A nanobody against pyruvate synthase from Vulcanisaeta

How does a protein loop take hold of a surface that is part oil and part water-loving? That was the problem at this site on pyruvate synthase from Vulcanisaeta. Along a largely helical face, leucines and isoleucines lay interspersed with amides and an aspartate, and covering a polar group carries a cost unless something replaces the water it loses.

The target sequence, possibly a single domain of the enzyme, was: MSEVREIIFYGKSGDGVHAVADQLVQRLIKQGFYVISYPEYDPERRETLAKIHVRVSREPIHVRGPVMNPEIAVFFDVRLLRDNQEALGARKIIVNSPSRELVTKYVGNVNGEIISINLNELRRTGADYTTQVVNLIIDTLLNGYTR

The starting nanobody, numbered sequentially along its chain, was: QVQLVESGGGLVQAGDSLRLSCAASGRTSSLYGSGWFRQALGKEREFVAVINLIFGLTYYTDSVKGRFTISRDNAKNTVYLQMNSLKPEDTAVYYCARSRRSLLVELRSESGMDYWGQGTQVTVSS

This is the structural model for those sequences.
């Protein structure tokens, strides 16, 4: 049985979530992984929520449908934590937030690790934030993987 | 354009602790990765600990896990290696390094690093 790693990205239209997800997928494919990625469409025309489901494996992926219990959840807006409770079970929750204290107001106690990032601060340093966020996700996903 | 200065090495007894410091100066704003490597007499240089300076993610070679801790102080542009429970086999010249890369798997090799310090000797006697 292949190990399938499951990620959900949560963001809003125009906040960069699609660019990060697209680069992640491209980088993983280049490294020899099988990747399935699909956006979840909002049935309401006025909703701006972007929710992107990603599966990655060393072997072909036969699982279909939305990710229900992500291992890694990535939030481009901390306020989205309130309405996306499947993410609270994730082993790693990466959250764009001005501070870790703000994150704890939205989630309380969770079993997983919270990684708080401040994208405005990252942009101020001159870094290509899309690449740096993708690198964070890759390190989070593959850190400690020896083979 | 980039200078790395290690400090904190010395001669200690087995079981002791040491803290190495690596102060960086010059144009470092695009250097997103750092780490410590070591070279024992007659051996090739090996990675010890690496860190992503943007997000603080770390990775350690197996022989130092649980004993060594890499950390950073971005305000001081300094990276540290806290070495606890030192053993004679930890004896080596320790080098700090900086990289434009931030992906931990790339930082584990010498080829992933762009700038090197001069090294500081750590000697652990029995």
């Amino acid at each position: 049985m292949s190990e399938v790693r499951e990620i959900i990205f949560y963001g809003k239209s125009g906040d960069g979530v699609h660019a990060v997800a697209d680069q992640l997928v491209q980088r993983l494919i280049k490294q020899g992984f099988y990747v399935i990625s699909y956006p979840e469409y909002d049935p309401e025309r006025r909703e701006t929520l972007a929710k992107i489901h990603v599966r990655v494996s060393r072997e072909p992926i036969h699982v279909r449908g939305p990710v229900m219990n992500p291992e890694i959840a990535v939030f481009f807006d901390v306020r989205l934590l309130r309405d996306n409770q499947e993410a609270l079970g994730a082993r790693k929750i990466i959250v764009n937030s001005p501070s870790r204290e703000l994150v704890t107001k939205y989630v309380g106690n969770v079993n997983g690790e919270i990684i708080s990032i401040n994208l405005n601060e990252l942009r101020r340093t001159g870094a290509d934030y899309t690449t740096q966020v993708v690198n964070l996700i890759i390190d989070t996903l593959l850190n400690g993987y020896t083979r | 354009q980039v200078q790395l200065v290690e400090s904190g090495g010395g001669l200690v007894q087995a079981g002791d602790s040491l803290r190495l410091s690596c102060a960086a100066s010059g144009r470092t704003s695009s250097l997103y990765g750092s780490g410590w490597f070591r070279q024992a007499l007659g051996k090739e240089r090996e990675f010890v600990a690496v860190i992503n300076l943007i997000f603080g993610l770390t990775y350690y070679t197996d022989s130092v896990k649980g004993r060594f801790t890499i950390s950073r102080d971005n305000a001081k542009n300094t990276v540290y290696l806290q070495m606890n429970s030192l053993k004679p086999e930890d004896t080596a010249v320790y080098y700090c390094a900086r990289s434009r890369r931030s992906l931990l798997v790339e930082l584990r090799s010498e080829s992933g690093m762009d700038y090197w310090g001069q090294g500081t000797q750590v000697t652990v006697s029995s």

Every structure and outcome here was computed, with the modelled interface as the basis for judgment, and none was measured. Each mutant was built on the best design so far, the working design, and compared with it. Mutations always refer to the binder.

We begin in CDR2 with F55P. The phenylalanine lay against the target's I117, L122, Q132 and L136. Per the model, F55P probably impaired recognition of the target. The mutant had no dependable bound structure. Proline likely could not span that mostly hydrophobic patch, and may also have strained the loop.

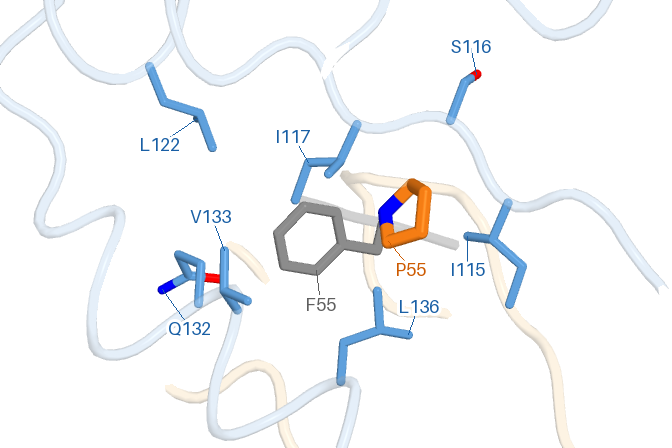
F55P near target I117, L122, Q132 and L136, with the old side chain gray, the new one orange and target residues blue. Each close-up shows one of several predicted models, with close polar atoms joined by dashes; the text goes by what most predictions agree on, which may be fewer bonds.

Next came L57N+E110L. L57, in CDR2, rested on the target's L136, while E110, in CDR3, had no lasting contact with the target. The computed verdict was strongly stabilizing for binding, and this became the working design. N57 still touched L136, L110 stayed off the target, and the binder's Y59 now reached target N143. These contacts hardly explained so large a gain, and neither mutation could be credited alone.

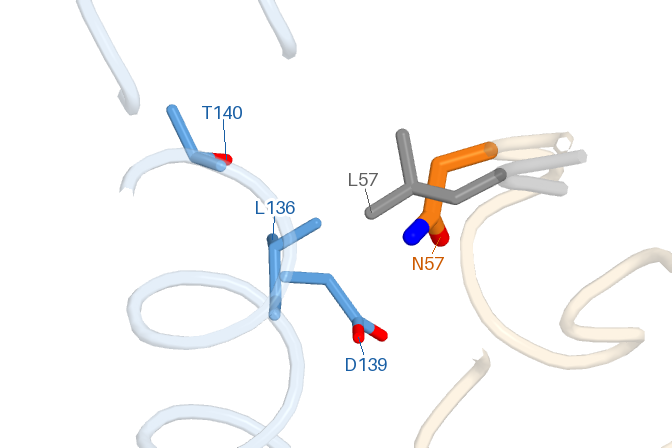
L57N with target L136, D139 and T140.

N57Y put an aromatic ring in place of the asparagine beside target L136. Its predicted affinity trailed that of the working design by a wide margin. The model could not settle on a complex, perhaps because the ring was too bulky for that spot.

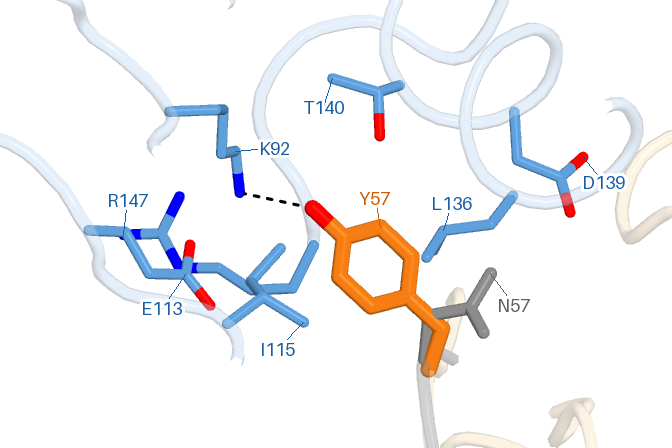
N57Y with nearby target residues, including I115, L136, D139 and T140.

F55N replaced the ring that by now covered target V133 as well as I117, L122, Q132 and L136. Swapping in asparagine was expected to leave a much weaker binder. No reliable pose emerged. A small amide was presumably a poor cover for so much hydrocarbon.

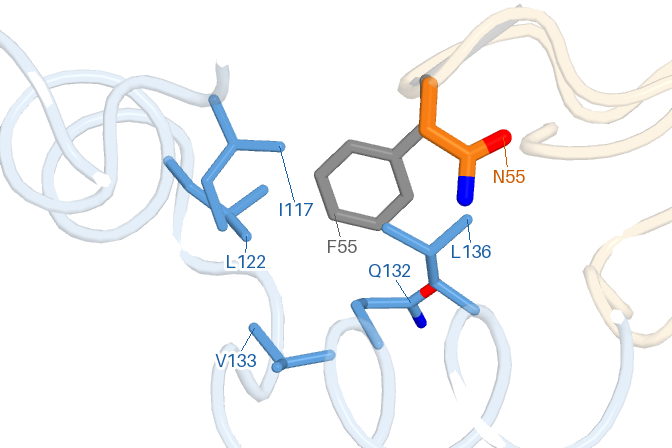
F55N laid onto the earlier design's pose, with target I117, L122, Q132, V133 and L136.

Y59W changed the CDR2 tyrosine that leaned on target N143. As I read the prediction, it was a gain for binding, and it was carried forward. W59 lay against both L142 and N143 and hydrogen-bonded to N143, as did the backbone of the binder's T58. The broader indole probably helped by reaching the leucine while holding the loop near the asparagine.

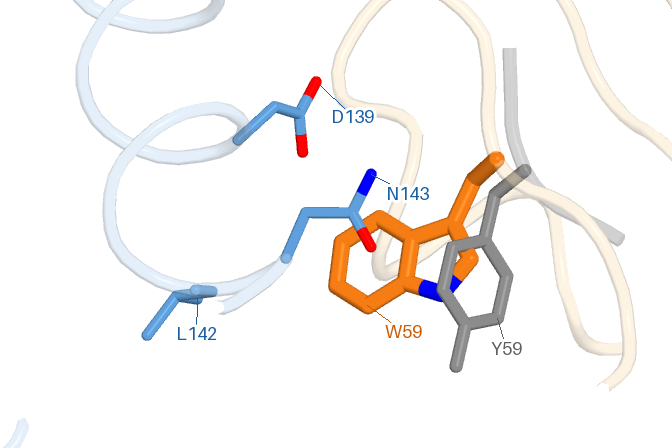
Y59W with target D139, L142 and N143.

F55W+V105I enlarged the ring on the hydrophobic patch together with a CDR3 valine, which touched target L142 and made a backbone hydrogen bond to D139. According to the model, the pair probably impaired recognition. W55 kept all the ring's partners and added a hydrogen bond to the backbone of Q132. I105 kept the bond to D139 but lost L142. That loss may have outweighed the new bond, though either mutation could have been responsible.

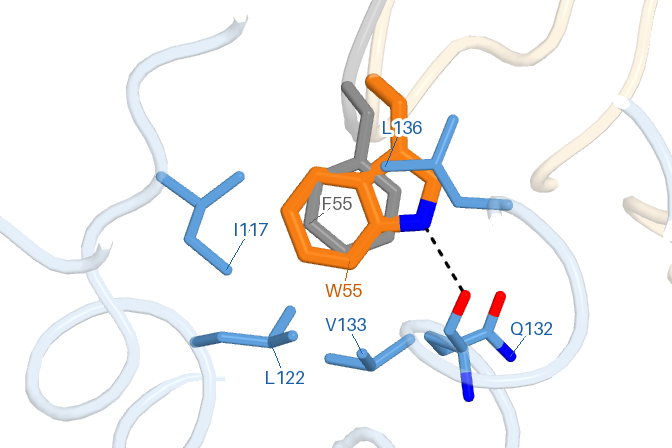
F55W with target I117, L122, Q132, V133 and L136.

I54Q altered the CDR2 isoleucine that sat against target L122 and Q132. The prediction came back as strongly destabilizing for binding. The mutant could not be placed with confidence, which suggested that a flexible polar side chain was a poor substitute for compact hydrocarbon next to L122.

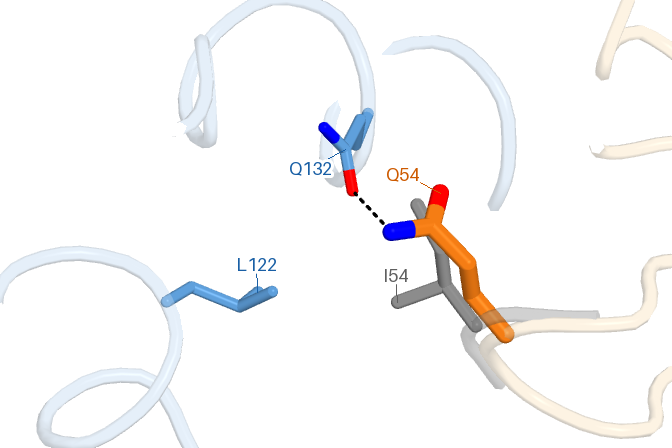
I54Q with target L122 and Q132.

I54T+F55P changed both neighbors, which together covered target I117, L122, Q132, V133 and L136. The modelled affinity fell far short of the working design's, and there was no trustworthy pose. F55P had already hurt on an earlier background, so threonine's share remained unknown.

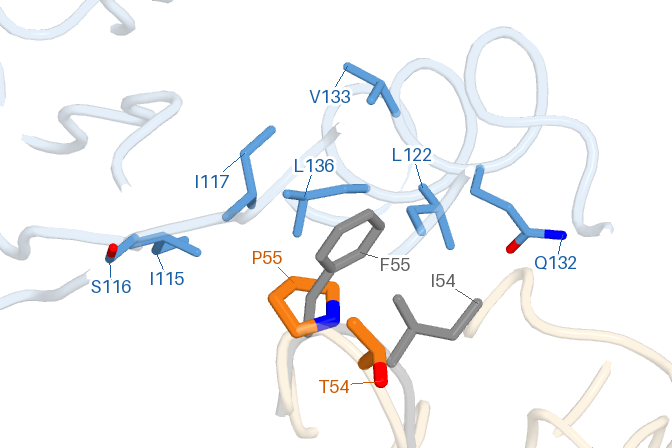
I54T+F55P laid onto the earlier design's pose, with target residues including I117, L122, Q132 and L136.

Over in CDR3, S102P replaced a serine that hydrogen-bonded to target Q132 and N135. Putting proline there was predicted to give a far weaker binder. No convincing complex was found. Proline has neither a polar side chain nor a backbone NH, so it likely left those amides without a partner, and it may have bent the loop.

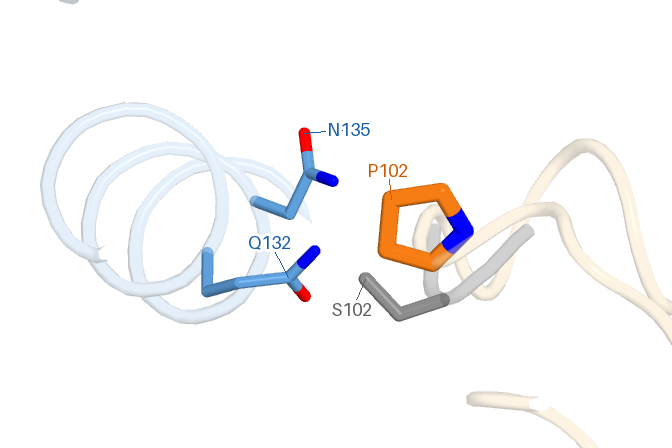
S102P laid onto the earlier design's pose, with target Q132 and N135.

L104R concerned a CDR3 leucine that lay against target D139 and hydrogen-bonded to it through the backbone. To my eye, the computed result was a large loss for binding. One might have expected a salt bridge, but the model gave no firm pose. Perhaps leucine's shape was what held the backbone in position.

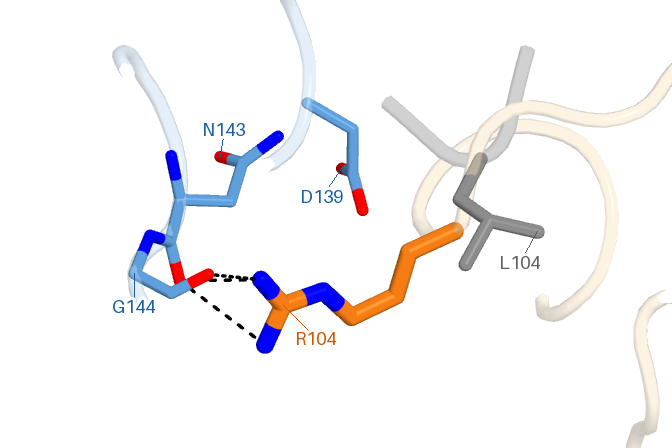
L104R with target D139, N143 and G144.

F55S put a small hydroxyl side chain where the ring met target I117, L122, Q132, V133 and L136. Per the model, it probably impaired recognition severely. The binding geometry was left uncertain. As with proline and asparagine, the likely trouble was an uncovered hydrophobic patch.

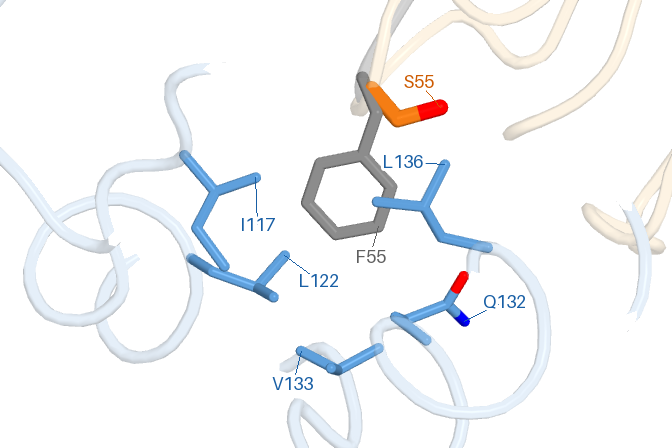
F55S laid onto the earlier design's pose, with target I117, L122, Q132, V133 and L136.

N57I offered target L136 a hydrophobic neighbor in place of asparagine. The modelled verdict was destabilizing for binding. I57 touched both L136 and D139, but the binder's T58 lost its backbone hydrogen bond to N143. The branched side chain may have nudged the loop, and hydrocarbon was perhaps unwelcome beside the carboxylate.

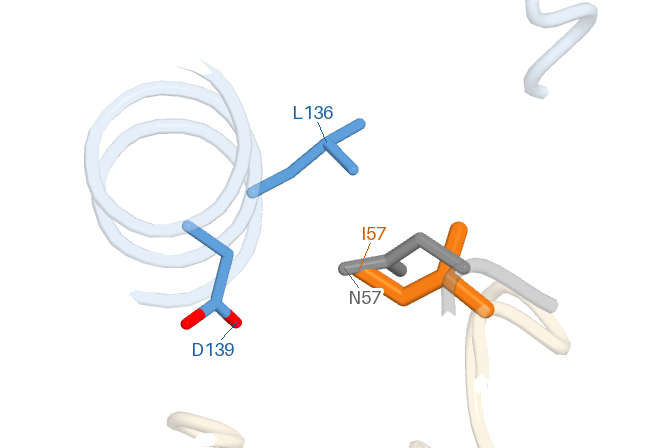
N57I with target L136 and D139.

I54T+L104F touched both loops, changing the isoleucine on target L122 and Q132 and the leucine on D139. The expected affinity lagged far behind the working design's. With no credible pose and two simultaneous mutations, this mutant could not show which one mattered.

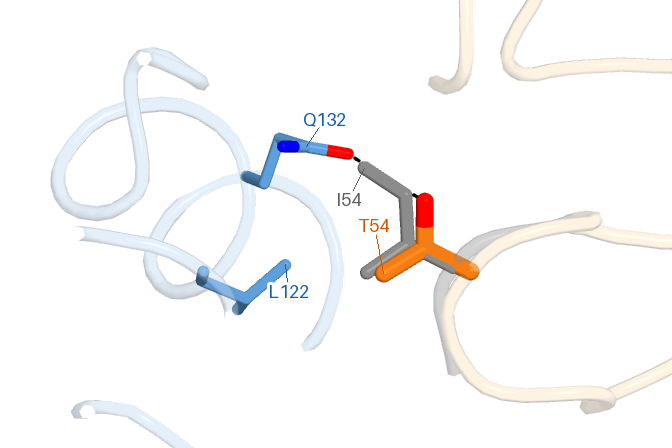
I54T with target L122 and Q132.

S102D placed a carboxylate where serine bonded to target Q132 and N135. Swapping it in was predicted to make a stronger binder, and it joined the working design. D102 both hydrogen-bonded to N135 and nestled against it, while the bond to Q132 disappeared and the binder's L103 lost touch with D139. A charged acceptor may have suited the asparagine's amide well enough to repay those losses.

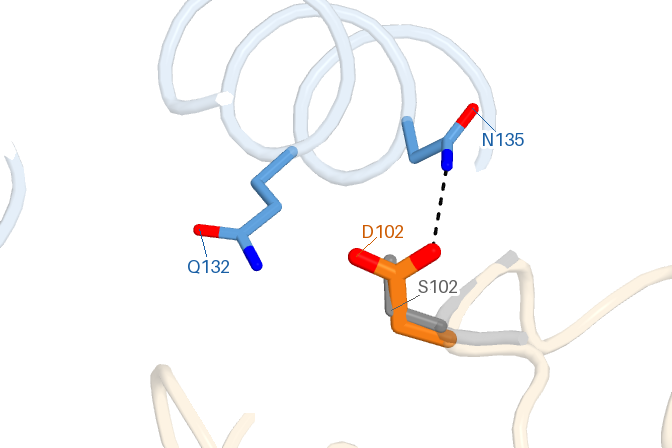
S102D with target Q132 and N135.

W59Y restored tyrosine where tryptophan rested on target L142 and N143. The way I saw the prediction, this was a large loss for binding. Y59 touched N143 and Y145 and hydrogen-bonded to Y145, but it missed L142. Two binder backbone bonds also vanished, from T58 to N143 and from V105 to D139. Tryptophan therefore seemed to help seat both loops.

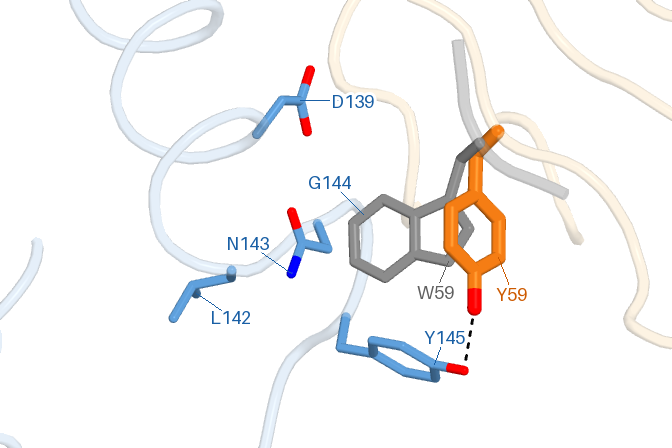
W59Y with target D139, L142, N143, G144 and Y145.

V105L lengthened the valine that touched target L142 and bonded to D139 through its backbone. The model indicated that recognition was probably much impaired. It offered no secure pose, and I suspect the longer side chain did not fit beside L142.

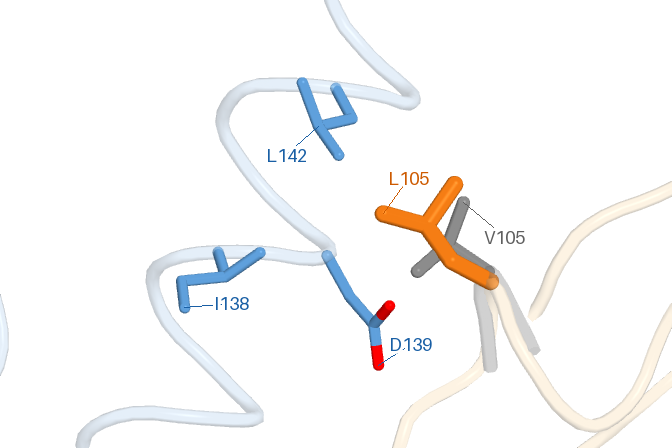
V105L laid onto the earlier design's pose, with target I138, D139 and L142.

V105A trimmed that same valine, the partner of target D139 and L142, to a methyl group. The computed verdict was heavily destabilizing for binding, with no well-defined complex. Alanine probably fell short of L142. Taken with leucine, this pointed to a narrow tolerance for size and shape.

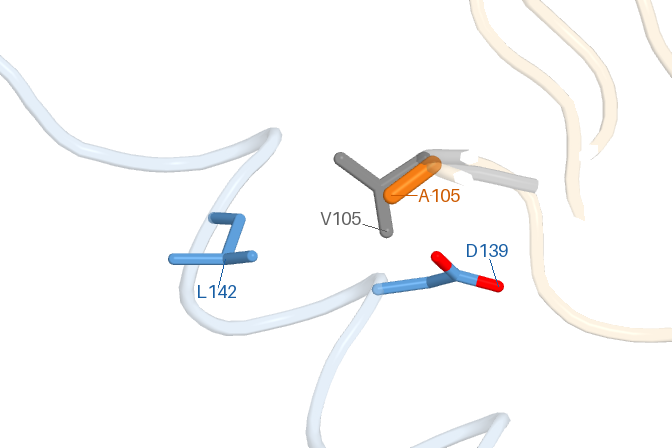
V105A laid onto the earlier design's pose, with target D139 and L142.

L104F, now on its own, put a ring in place of the leucine against target D139. Its predicted affinity was far below the working design's, and its placement was unresolved. So this mutation could do great harm without I54T. Phenylalanine and arginine both retain the backbone NH, which suggested that the larger side chains disturbed the fit around it.

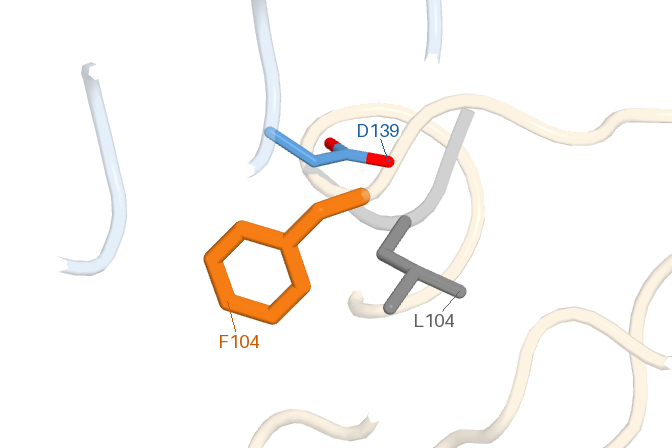
L104F laid onto the earlier design's pose, with target D139.

The best design overall carried L57N+Y59W+S102D+E110L. It was predicted to bind far better than the start, with a confidently modelled interface.

Its sequence was: QVQLVESGGGLVQAGDSLRLSCAASGRTSSLYGSGWFRQALGKEREFVAVINLIFGNTWYTDSVKGRFTISRDNAKNTVYLQMNSLKPEDTAVYYCARSRRDLLVELRSLSGMDYWGQGTQVTVSS

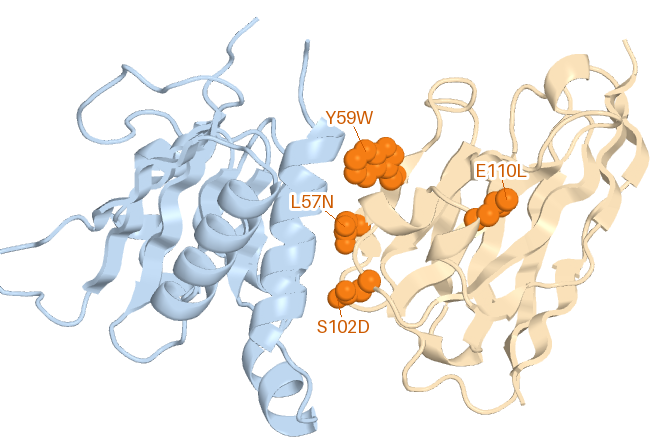
The whole final complex, with the target pale blue, the binder pale orange and side chains that differ from the start as orange spheres.

So what did this target want? In CDR2, the predictions favored phenylalanine at 55 over the target's I117, L122, V133 and L136, with isoleucine at 54 beside Q132. They preferred asparagine at 57 to isoleucine or tyrosine, and tryptophan at 59 across L142 and N143, with the T58 backbone bonded to N143.

In CDR3, they favored aspartate at 102 facing the target's N135, and leucine at 104 and valine at 105, whose backbones both bonded to D139. L103 lay on N135 and I138 but was never varied, and the contribution of L110 was never isolated.

The predictions argued against small or polar residues at 55, glutamine at 54, proline at 55 or 102, larger side chains at 104, and resizing the valine at 105. They also cautioned against trusting a new hydrogen bond or contact when it came at the expense of the existing fit against L142, D139 and N143.